Designing a minibinder against Thoeris protein ThsB

Target, a bacterial Thoeris ThsB TIR-like domain-containing protein: MPNLKIYDLFISHAWKYNDDYYRLVDLLNKAPNFKWRNYSVPQHDPVIDPDDPVDQKTLIEELKGQIRPVNCVLILSGMYAAYSFWIQKEIDISVDYGKPIIGIKPWGQERIPKAVSDVAIEIVGWNTDAIVEAIRKHSL

Starting binder, 74 residues: DEEEDRAQFLYLASMRIIYRALKRGNRDYEAIYQRNFKVGLREGLSDKLIRRVVKNAFKVVKREVEKQEKEALQ

Co-folded model of the target and the binder:
Amino acid sequence: MPNLKIYDLFISHAWKYNDDYYRLVDLLNKAPNFKWRNYSVPQHDPVIDPDDPVDQKTLIEELKGQIRPVNCVLILSGMYAAYSFWIQKEIDISVDYGKPIIGIKPWGQERIPKAVSDVAIEIVGWNTDAIVEAIRKHSL
Amino acid sequence: DEEEDRAQFLYLASMRIIYRALKRGNRDYEAIYQRNFKVGLREGLSDKLIRRVVKNAFKVVKREVEKQEKEALQ
Repeated sequence: MPNLKIYDLFISHAWKYNDDYYRLVDLLNKAPNFKWRNYSVPQHDPVIDPDDPVDQKTLIEELKGQIRPVNCVLILSGMYAAYSFWIQKEIDISVDYGKPIIGIKPWGQERIPKAVSDVAIEIVGWNTDAIVEAIRKHSL
Repeated sequence: DEEEDRAQFLYLASMRIIYRALKRGNRDYEAIYQRNFKVGLREGLSDKLIRRVVKNAFKVVKREVEKQEKEALQ
């Protein structure tokens, strides 16, 4: 059997919308002939020391470390309006590293935030084949 | 919304704090929770909001660490 490419993915998501995050993760895990690693969770020992004060600058550096190695960034577009500060930071980091960004449409809505549509190389609906094809097509 | 931005900050920070602890073999979940709870208090978040945010960070991180550990045994 030929070896499958393993796609390193960062999924921009928010604390309150874990259901959409898990739905996407489950969808990707079930996709046939598709292997991926989840860089939305740290893959290396974080530099954040729980005994020291945590600040925004340190957290931004941690996000950079998570996004720098990925093949592709996925944005759950429905979360942007509520969490625009941190999602915009993730967008800006992704653009600065030249990462392809795929926007995933809000469940049940067709409107896409301009901040996402301006940077996304493709916008797809909640469909396994469409999402995986976009990832294969655009990944670094 | 400033409160949601601070909650999201806590979530992102908590994932890293929890990940580090779990990957180093620490399974004292209450102690790990209390460290993250203190971060949330420093951000000025209510007890109820902190508990929800940190619980969600735990769920995400535990799922991924457990997956990594199972794959390492194969």

Binder helices 1 and 3 form most of the interface. The target site includes a loop bearing H13 and W15, a hydrophobic patch around L59 and W86, a proline-rich stretch from S40 to D55, and a helix bearing N18, Y21 and Y22. All structures and binding outcomes here are computed, not measured.

Each step makes swaps in the binder and is compared with the parent sequence, the best design so far.

Step 1. What does D5->E + Y19->F + R20->A + N56->Y do? Binder D5 lies against target F85, while binder Y19, R20 and N56 hydrogen-bond to the target backbone at P42, I48 and W15, respectively. Result: Predicted binding is weaker, and the parent sequence stays. Binder E5 bonds to the backbone of target S84 and F85, and the new tyrosine meets target W15 and Y22. These gains may not repay the lost hydrogen bonds.

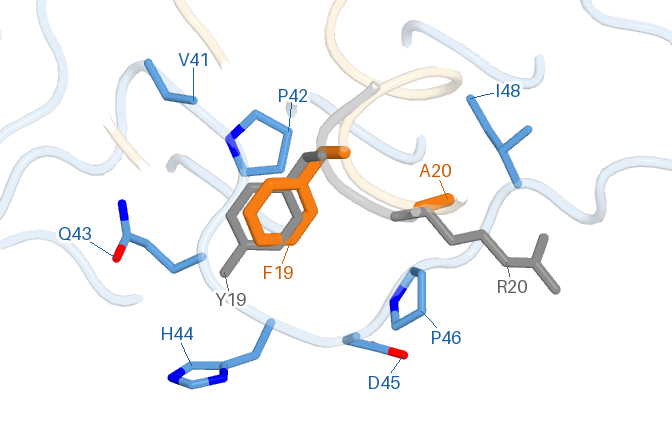
Y19->F and R20->A near target P42, P46 and I48, with old side chains gray, new ones orange and target residues blue. Each close-up shows one of several predicted models, with close polar atoms joined by dashes; a bond that most other predictions lack is treated as absent in the text.

Step 2. How does N56->Q + V60->I fare? Binder N56 bonds to the backbone of target W15, and binder V60 rests against target Y21 and Y22. Result: The pair is predicted to be tolerated, without a gain, and is not kept. The glutamine bonds to target N18 and the isoleucine touches target H13, Y21 and V41, apparently an even trade.

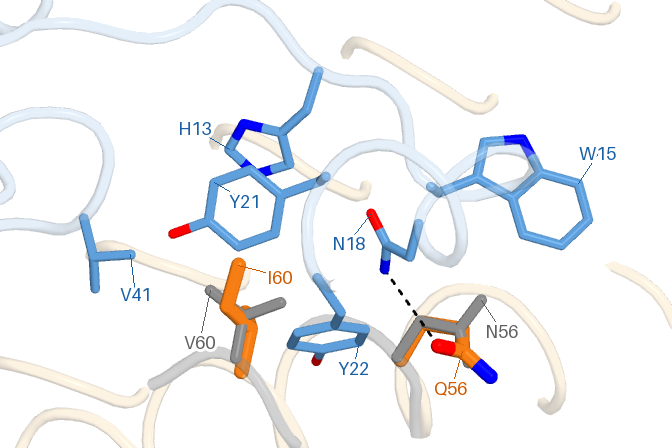
V60->I and N56->Q beside target H13, W15, N18, Y21 and Y22.

Step 3. What follows from L12->F + M15->R + R24->A + E64->K? In order, the old residues contact target L59 and W86, graze S40 and P42, form a salt bridge with D45, and touch N38 and V41. Result: This is a far poorer predicted binder and is dropped. The phenylalanine also reaches target L63, and the arginine and lysine bond to the target backbone, but the salt bridge disappears. That loss or crowding at binder position 12 could contribute.

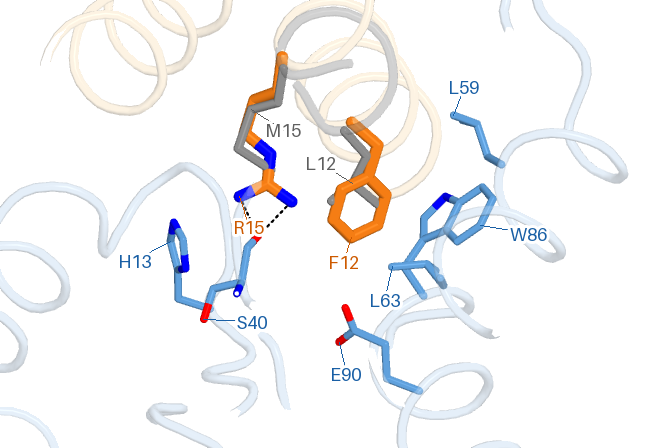
L12->F and M15->R with target S40, L59, L63 and W86.

Step 4. What is the effect of A31->G + K59->G? Binder A31, in helix 2, has no lasting target contact, and binder K59, in helix 3, only brushes target Y22. Result: Predicted binding is stronger, and both swaps enter the parent sequence. The backbone of binder G59 hydrogen-bonds to target Y22. Removing the lysine side chain may let that ring approach, though neither swap is tested alone.

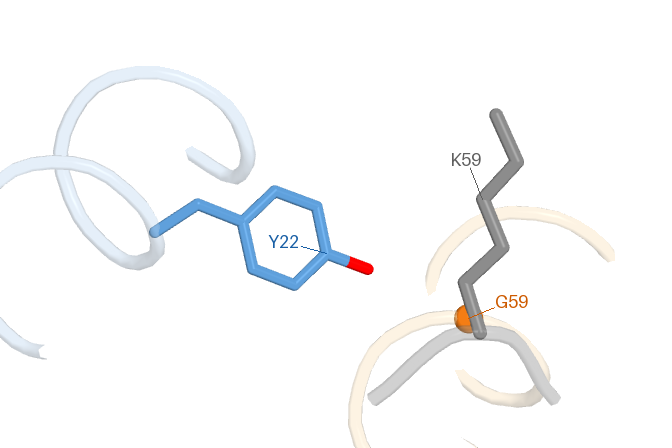
K59->G next to target Y22.

Step 5. How does E4->F + Y19->V compare? Binder E4 hydrogen-bonds to target W15 and pairs with the charge of target K16; binder Y19 lies along target V41, P42 and P46. Result: Predicted binding is about unchanged, so the parent sequence stands. The phenylalanine spreads over target A14, W15, K16, Y80 and S84, while the valine retains both prolines. New packing perhaps offsets the lost polar bonds.

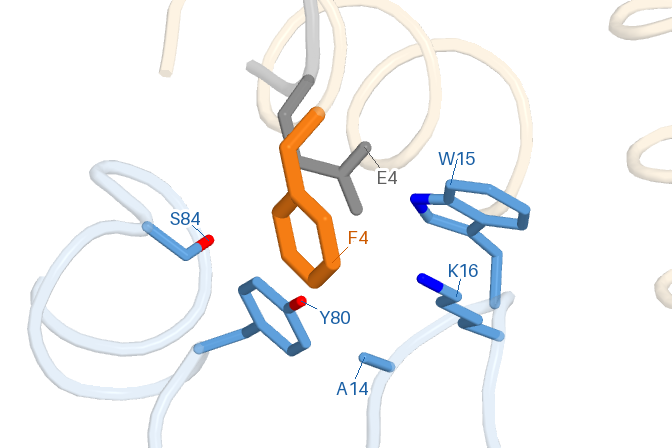
E4->F among target A14, W15, K16, Y80 and S84.

Step 6. What happens with A7->W + F9->L + M15->Y + Q68->L? Binder A7 touches target W15, and binder F9 sits among target V54, D55, Q56, L59 and W86. The methionine and glutamine skim target S40 and Q43. Result: The set is predicted to be very damaging and is discarded. The tyrosine gains target H13 and P42, but the tryptophan finds no new partner, and binder L9 loses target D55 and Q56. Leucine may underfill that patch.

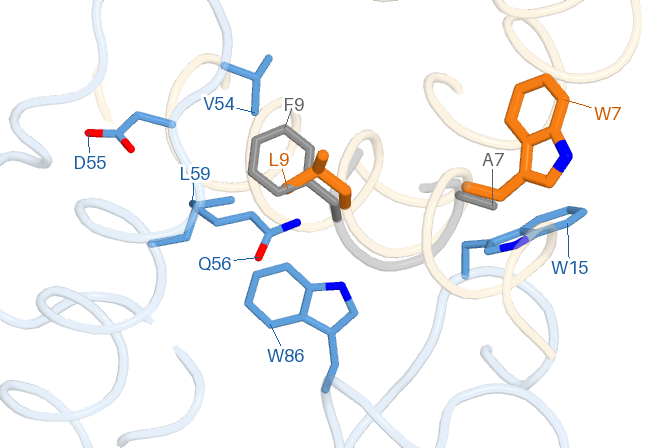
F9->L and A7->W with target W15, V54, L59 and W86.

Step 7. Does R52->K + V60->I change anything? Binder R52 leans on target W15, and binder V60 on target Y21 and Y22. Result: The design is predicted to bind about as well, and neither swap is kept. The lysine still meets target W15, and the isoleucine adds target H13 and N18. Both swaps conserve side-chain character, which probably explains the level outcome.

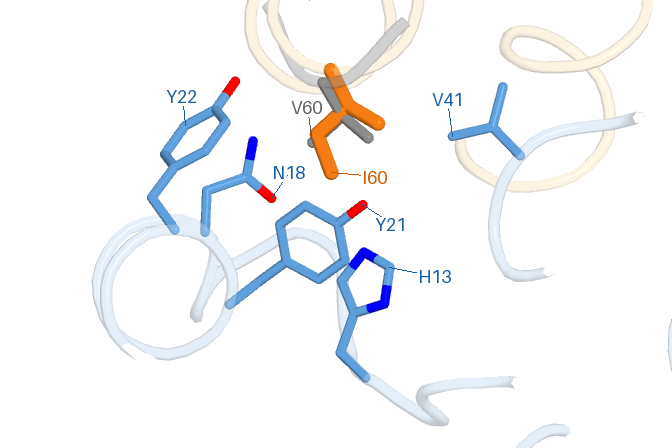
V60->I amid target H13, N18, Y21, Y22 and V41.

Step 8. What does M15->I + R16->V + N56->L + R63->Q bring? Binder M15 grazes target S40, and binder R16 spans several target residues and bonds to target Q66. The asparagine bonds to target W15 and N18, and binder R63 forms a salt bridge with target D26. Result: The design is predicted to bind more tightly and becomes the parent sequence. The isoleucine meets target V41, the valine keeps most of its predecessor's neighbours, the leucine covers target W15 and N18, and the glutamine stays by target Y22. Nonpolar side chains may suit these partly hydrophobic surfaces because they shed water more easily.

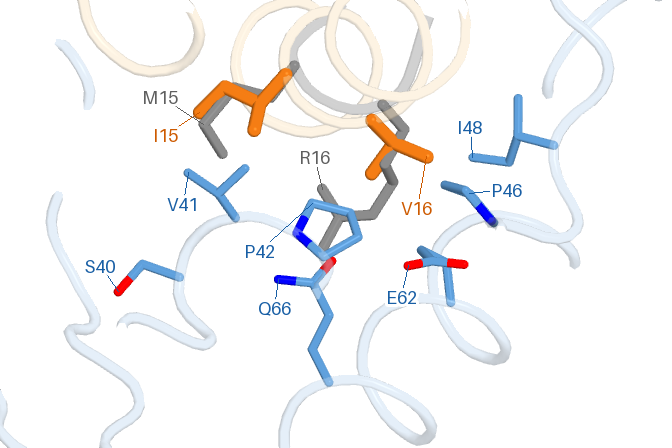
R16->V and M15->I near target V41, P42, E62 and Q66.

Step 9. What comes of Q8->W + Y19->L? Binder Q8 hydrogen-bonds to the target backbone at H13 and W15, as binder Y19 does at P42. Result: Predicted binding is weaker, so both are dropped. The tryptophan contacts a broad surface including target A81, S84 and I87, but all those backbone bonds vanish. Extra bulk seems a poor substitute for them.

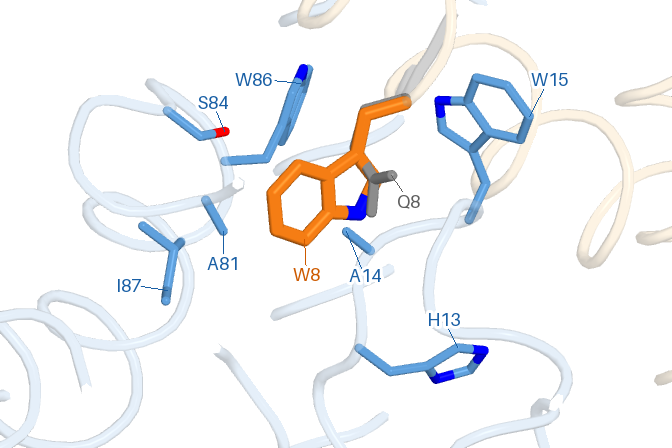
Q8->W with target H13, W15, A81, S84, W86 and I87.

Step 10. What if V16->R + Q63->R restores two starting residues? Binder V16 touches target P42, P46, I48 and E62, and binder Q63 touches target Y22. Result: The reversal gives a poorer predicted binder and is not kept. The bond to target Q66 and the salt bridge to target D26 both return, so burying the charges may cost more than it earns. At least one of these positions probably contributed in step 8.

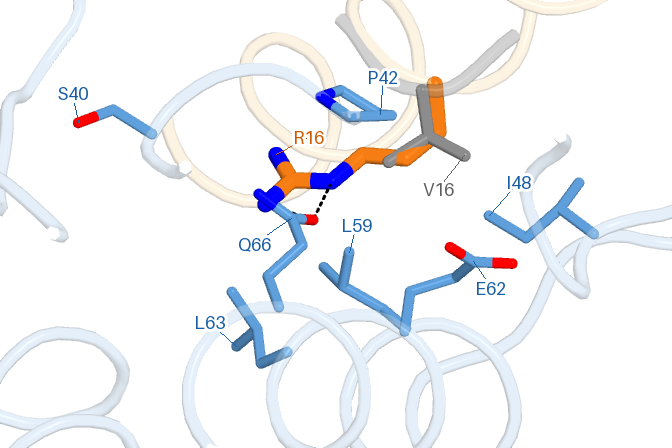
V16->R beside target I48, L59, E62 and Q66.

Step 11. How does E2->V + Q68->E turn out? Binder E2 has no stable partner on the target, and binder Q68 hydrogen-bonds to target Q43. Result: The pair is predicted to be advantageous and joins the parent sequence. The new valine makes no lasting contact either, and the glutamate scarcely reaches target Q43. Elsewhere, binder R24 pairs with target D49 and binder E64 bonds to target N38. The swapped residues' own contacts do not explain the gain.

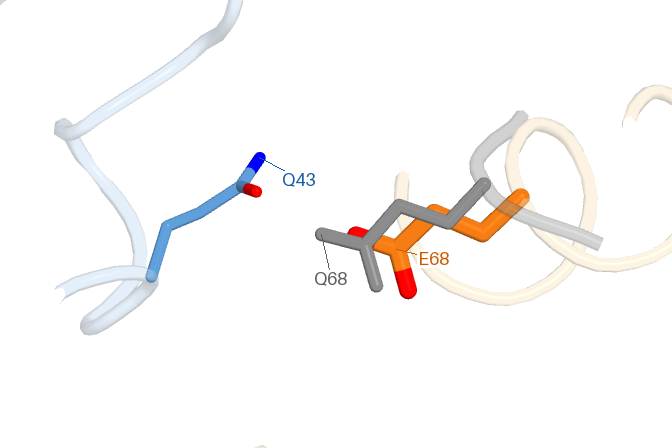
Q68->E next to target Q43.

Step 12. What does Q8->M + F9->M do? Binder Q8 bonds to the backbone of target H13 and W15, and binder F9 nestles against target V54, D55, L59 and W86. Result: Predicted binding is much weaker, and the parent sequence stays. Both methionines keep similar neighbours, but the glutamine's hydrogen bonds are gone. Losing those bonds, the rigid aromatic ring or both is the likely cause.

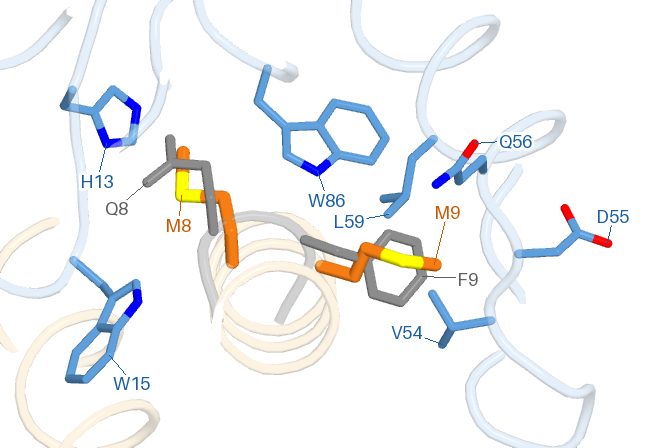
Q8->M and F9->M with target H13, W15, V54, L59 and W86.

Step 13. How does D5->S + F9->V + L12->K + Q63->Y fare? Binder D5 bonds to the backbone of target F85, binder F9 and L12 share target L59 and W86, and binder Q63 touches target Y22. Result: This far poorer predicted binder is set aside. The binder shifts on the target, and the valine loses target V54 and D55. The tyrosine bonds to target N29 and the lysine forms a salt bridge with target E90, but a charge in this hydrophobic patch may be costly.

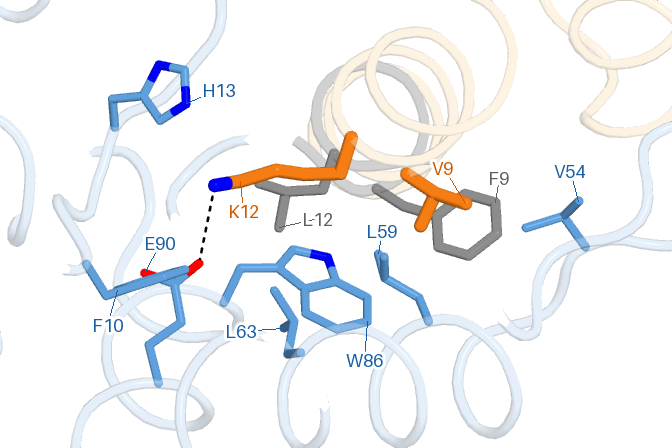
F9->V and L12->K near target V54, L59, W86 and E90.

Step 14. What follows from G59->M + V60->L? Both old residues bond to target Y22 through their backbones, and the valine also touches target Y21. Result: The design is predicted to bind far more weakly and is dropped. The leucine keeps the valine's contacts, whereas the methionine loses the bond and hardly meets target Y22. Since isoleucine at binder position 60 is tolerated in steps 2 and 7, bulk at 59 or leucine's different shape may be responsible.

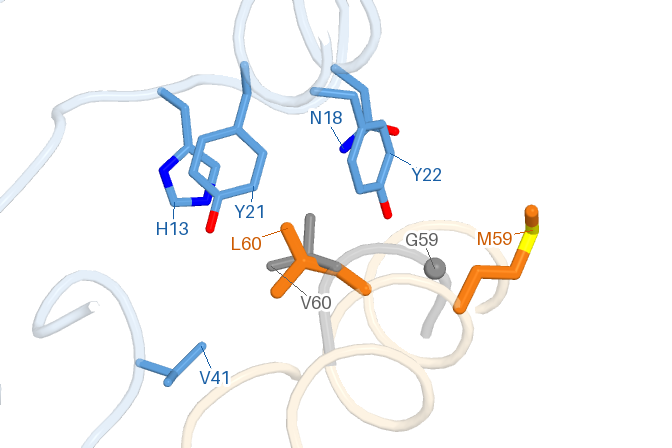
V60->L and G59->M beside target N18, Y21 and Y22.

Step 15. What is the effect of F9->L + A13->I? Binder F9 contacts target V54, D55, L59 and W86, while binder A13 just brushes target P53 and L59. Result: The pair is predicted to be damaging and is not kept. The leucine holds only target L59 and W86, and the isoleucine picks up target V54 and L59. Two aliphatic side chains apparently do not replace the ring.

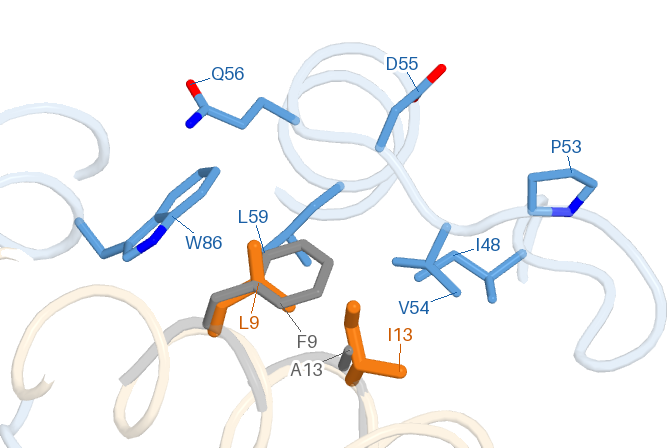
F9->L and A13->I with target P53, V54, D55, L59 and W86.

Step 16. What happens with Y11->Q + L12->V? Binder Y11 lies against target H13 and W15 and bonds to target H13 and N18; binder L12 touches target L59 and W86. Result: Predicted binding is far weaker, leaving the parent sequence in place. The glutamine keeps those hydrogen bonds but not the packing against target H13, and the valine trades target W86 for L63. Reduced contact with these target rings is a plausible cause.

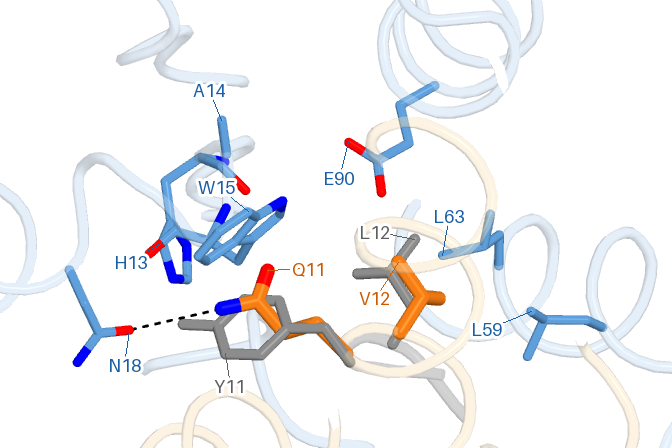
Y11->Q and L12->V among target H13, W15, N18, L59 and L63.

Step 17. How does E4->Y + Y19->V + V53->I + E64->L compare? In order, the old residues bond to target W15 and K16, touch V41 and P42, rest on W15, and hydrogen-bond to N38. Result: The combination is predicted to be highly damaging and is discarded. The new tyrosine lies against target K16 and S84, and the others keep only target P42, W15 and V41, respectively. Because step 5 tolerates similar swaps at binder positions 4 and 19, suspicion leans toward 53 or 64, though neither is isolated.

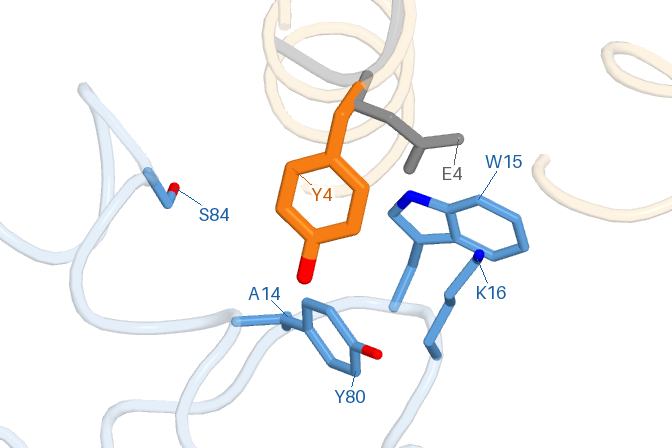
E4->Y beside target W15, K16, Y80 and S84.

The best design is the parent sequence from step 11, a far better predicted binder than the start. It carries E2->V + M15->I + R16->V + A31->G + N56->L + K59->G + R63->Q + Q68->E.

Final sequence: DVEEDRAQFLYLASIVIIYRALKRGNRDYEGIYQRNFKVGLREGLSDKLIRRVVKLAFGVVKQEVEKEEKEALQ

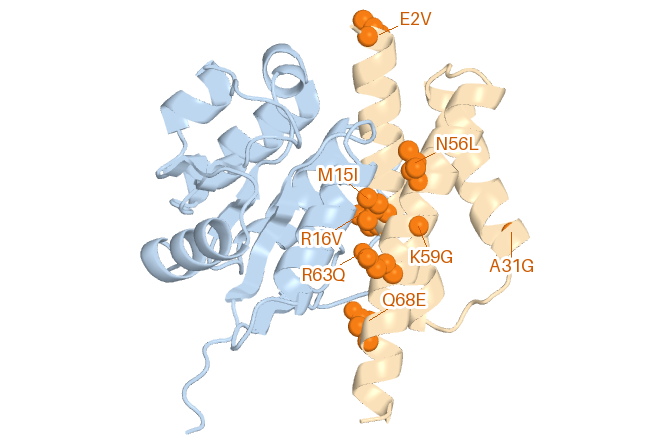
The final complex, with the target pale blue, the binder pale orange and side chains that differ from the start as orange spheres.

The predictions favor a binder whose helix 1 keeps its central residues: Q8 to hydrogen-bond to the target backbone, aromatic F9 and medium-sized, nonpolar L12 against target L59 and W86, and aromatic Y11 against target H13 and W15. Around this core they favor nonpolar binder residues at 15, 16 and 56, and, facing target Y21 and Y22, glycine at 59, valine or isoleucine at 60 and glutamine at 63. Binder E64, which bonds to target N38, also appears worth keeping.

The predictions argue against restoring the arginines at binder positions 16 and 63 together, shrinking 9, placing a charge at 12, or enlarging 59 and 60 together. Every step combines swaps, so each preference for a single position remains an inference.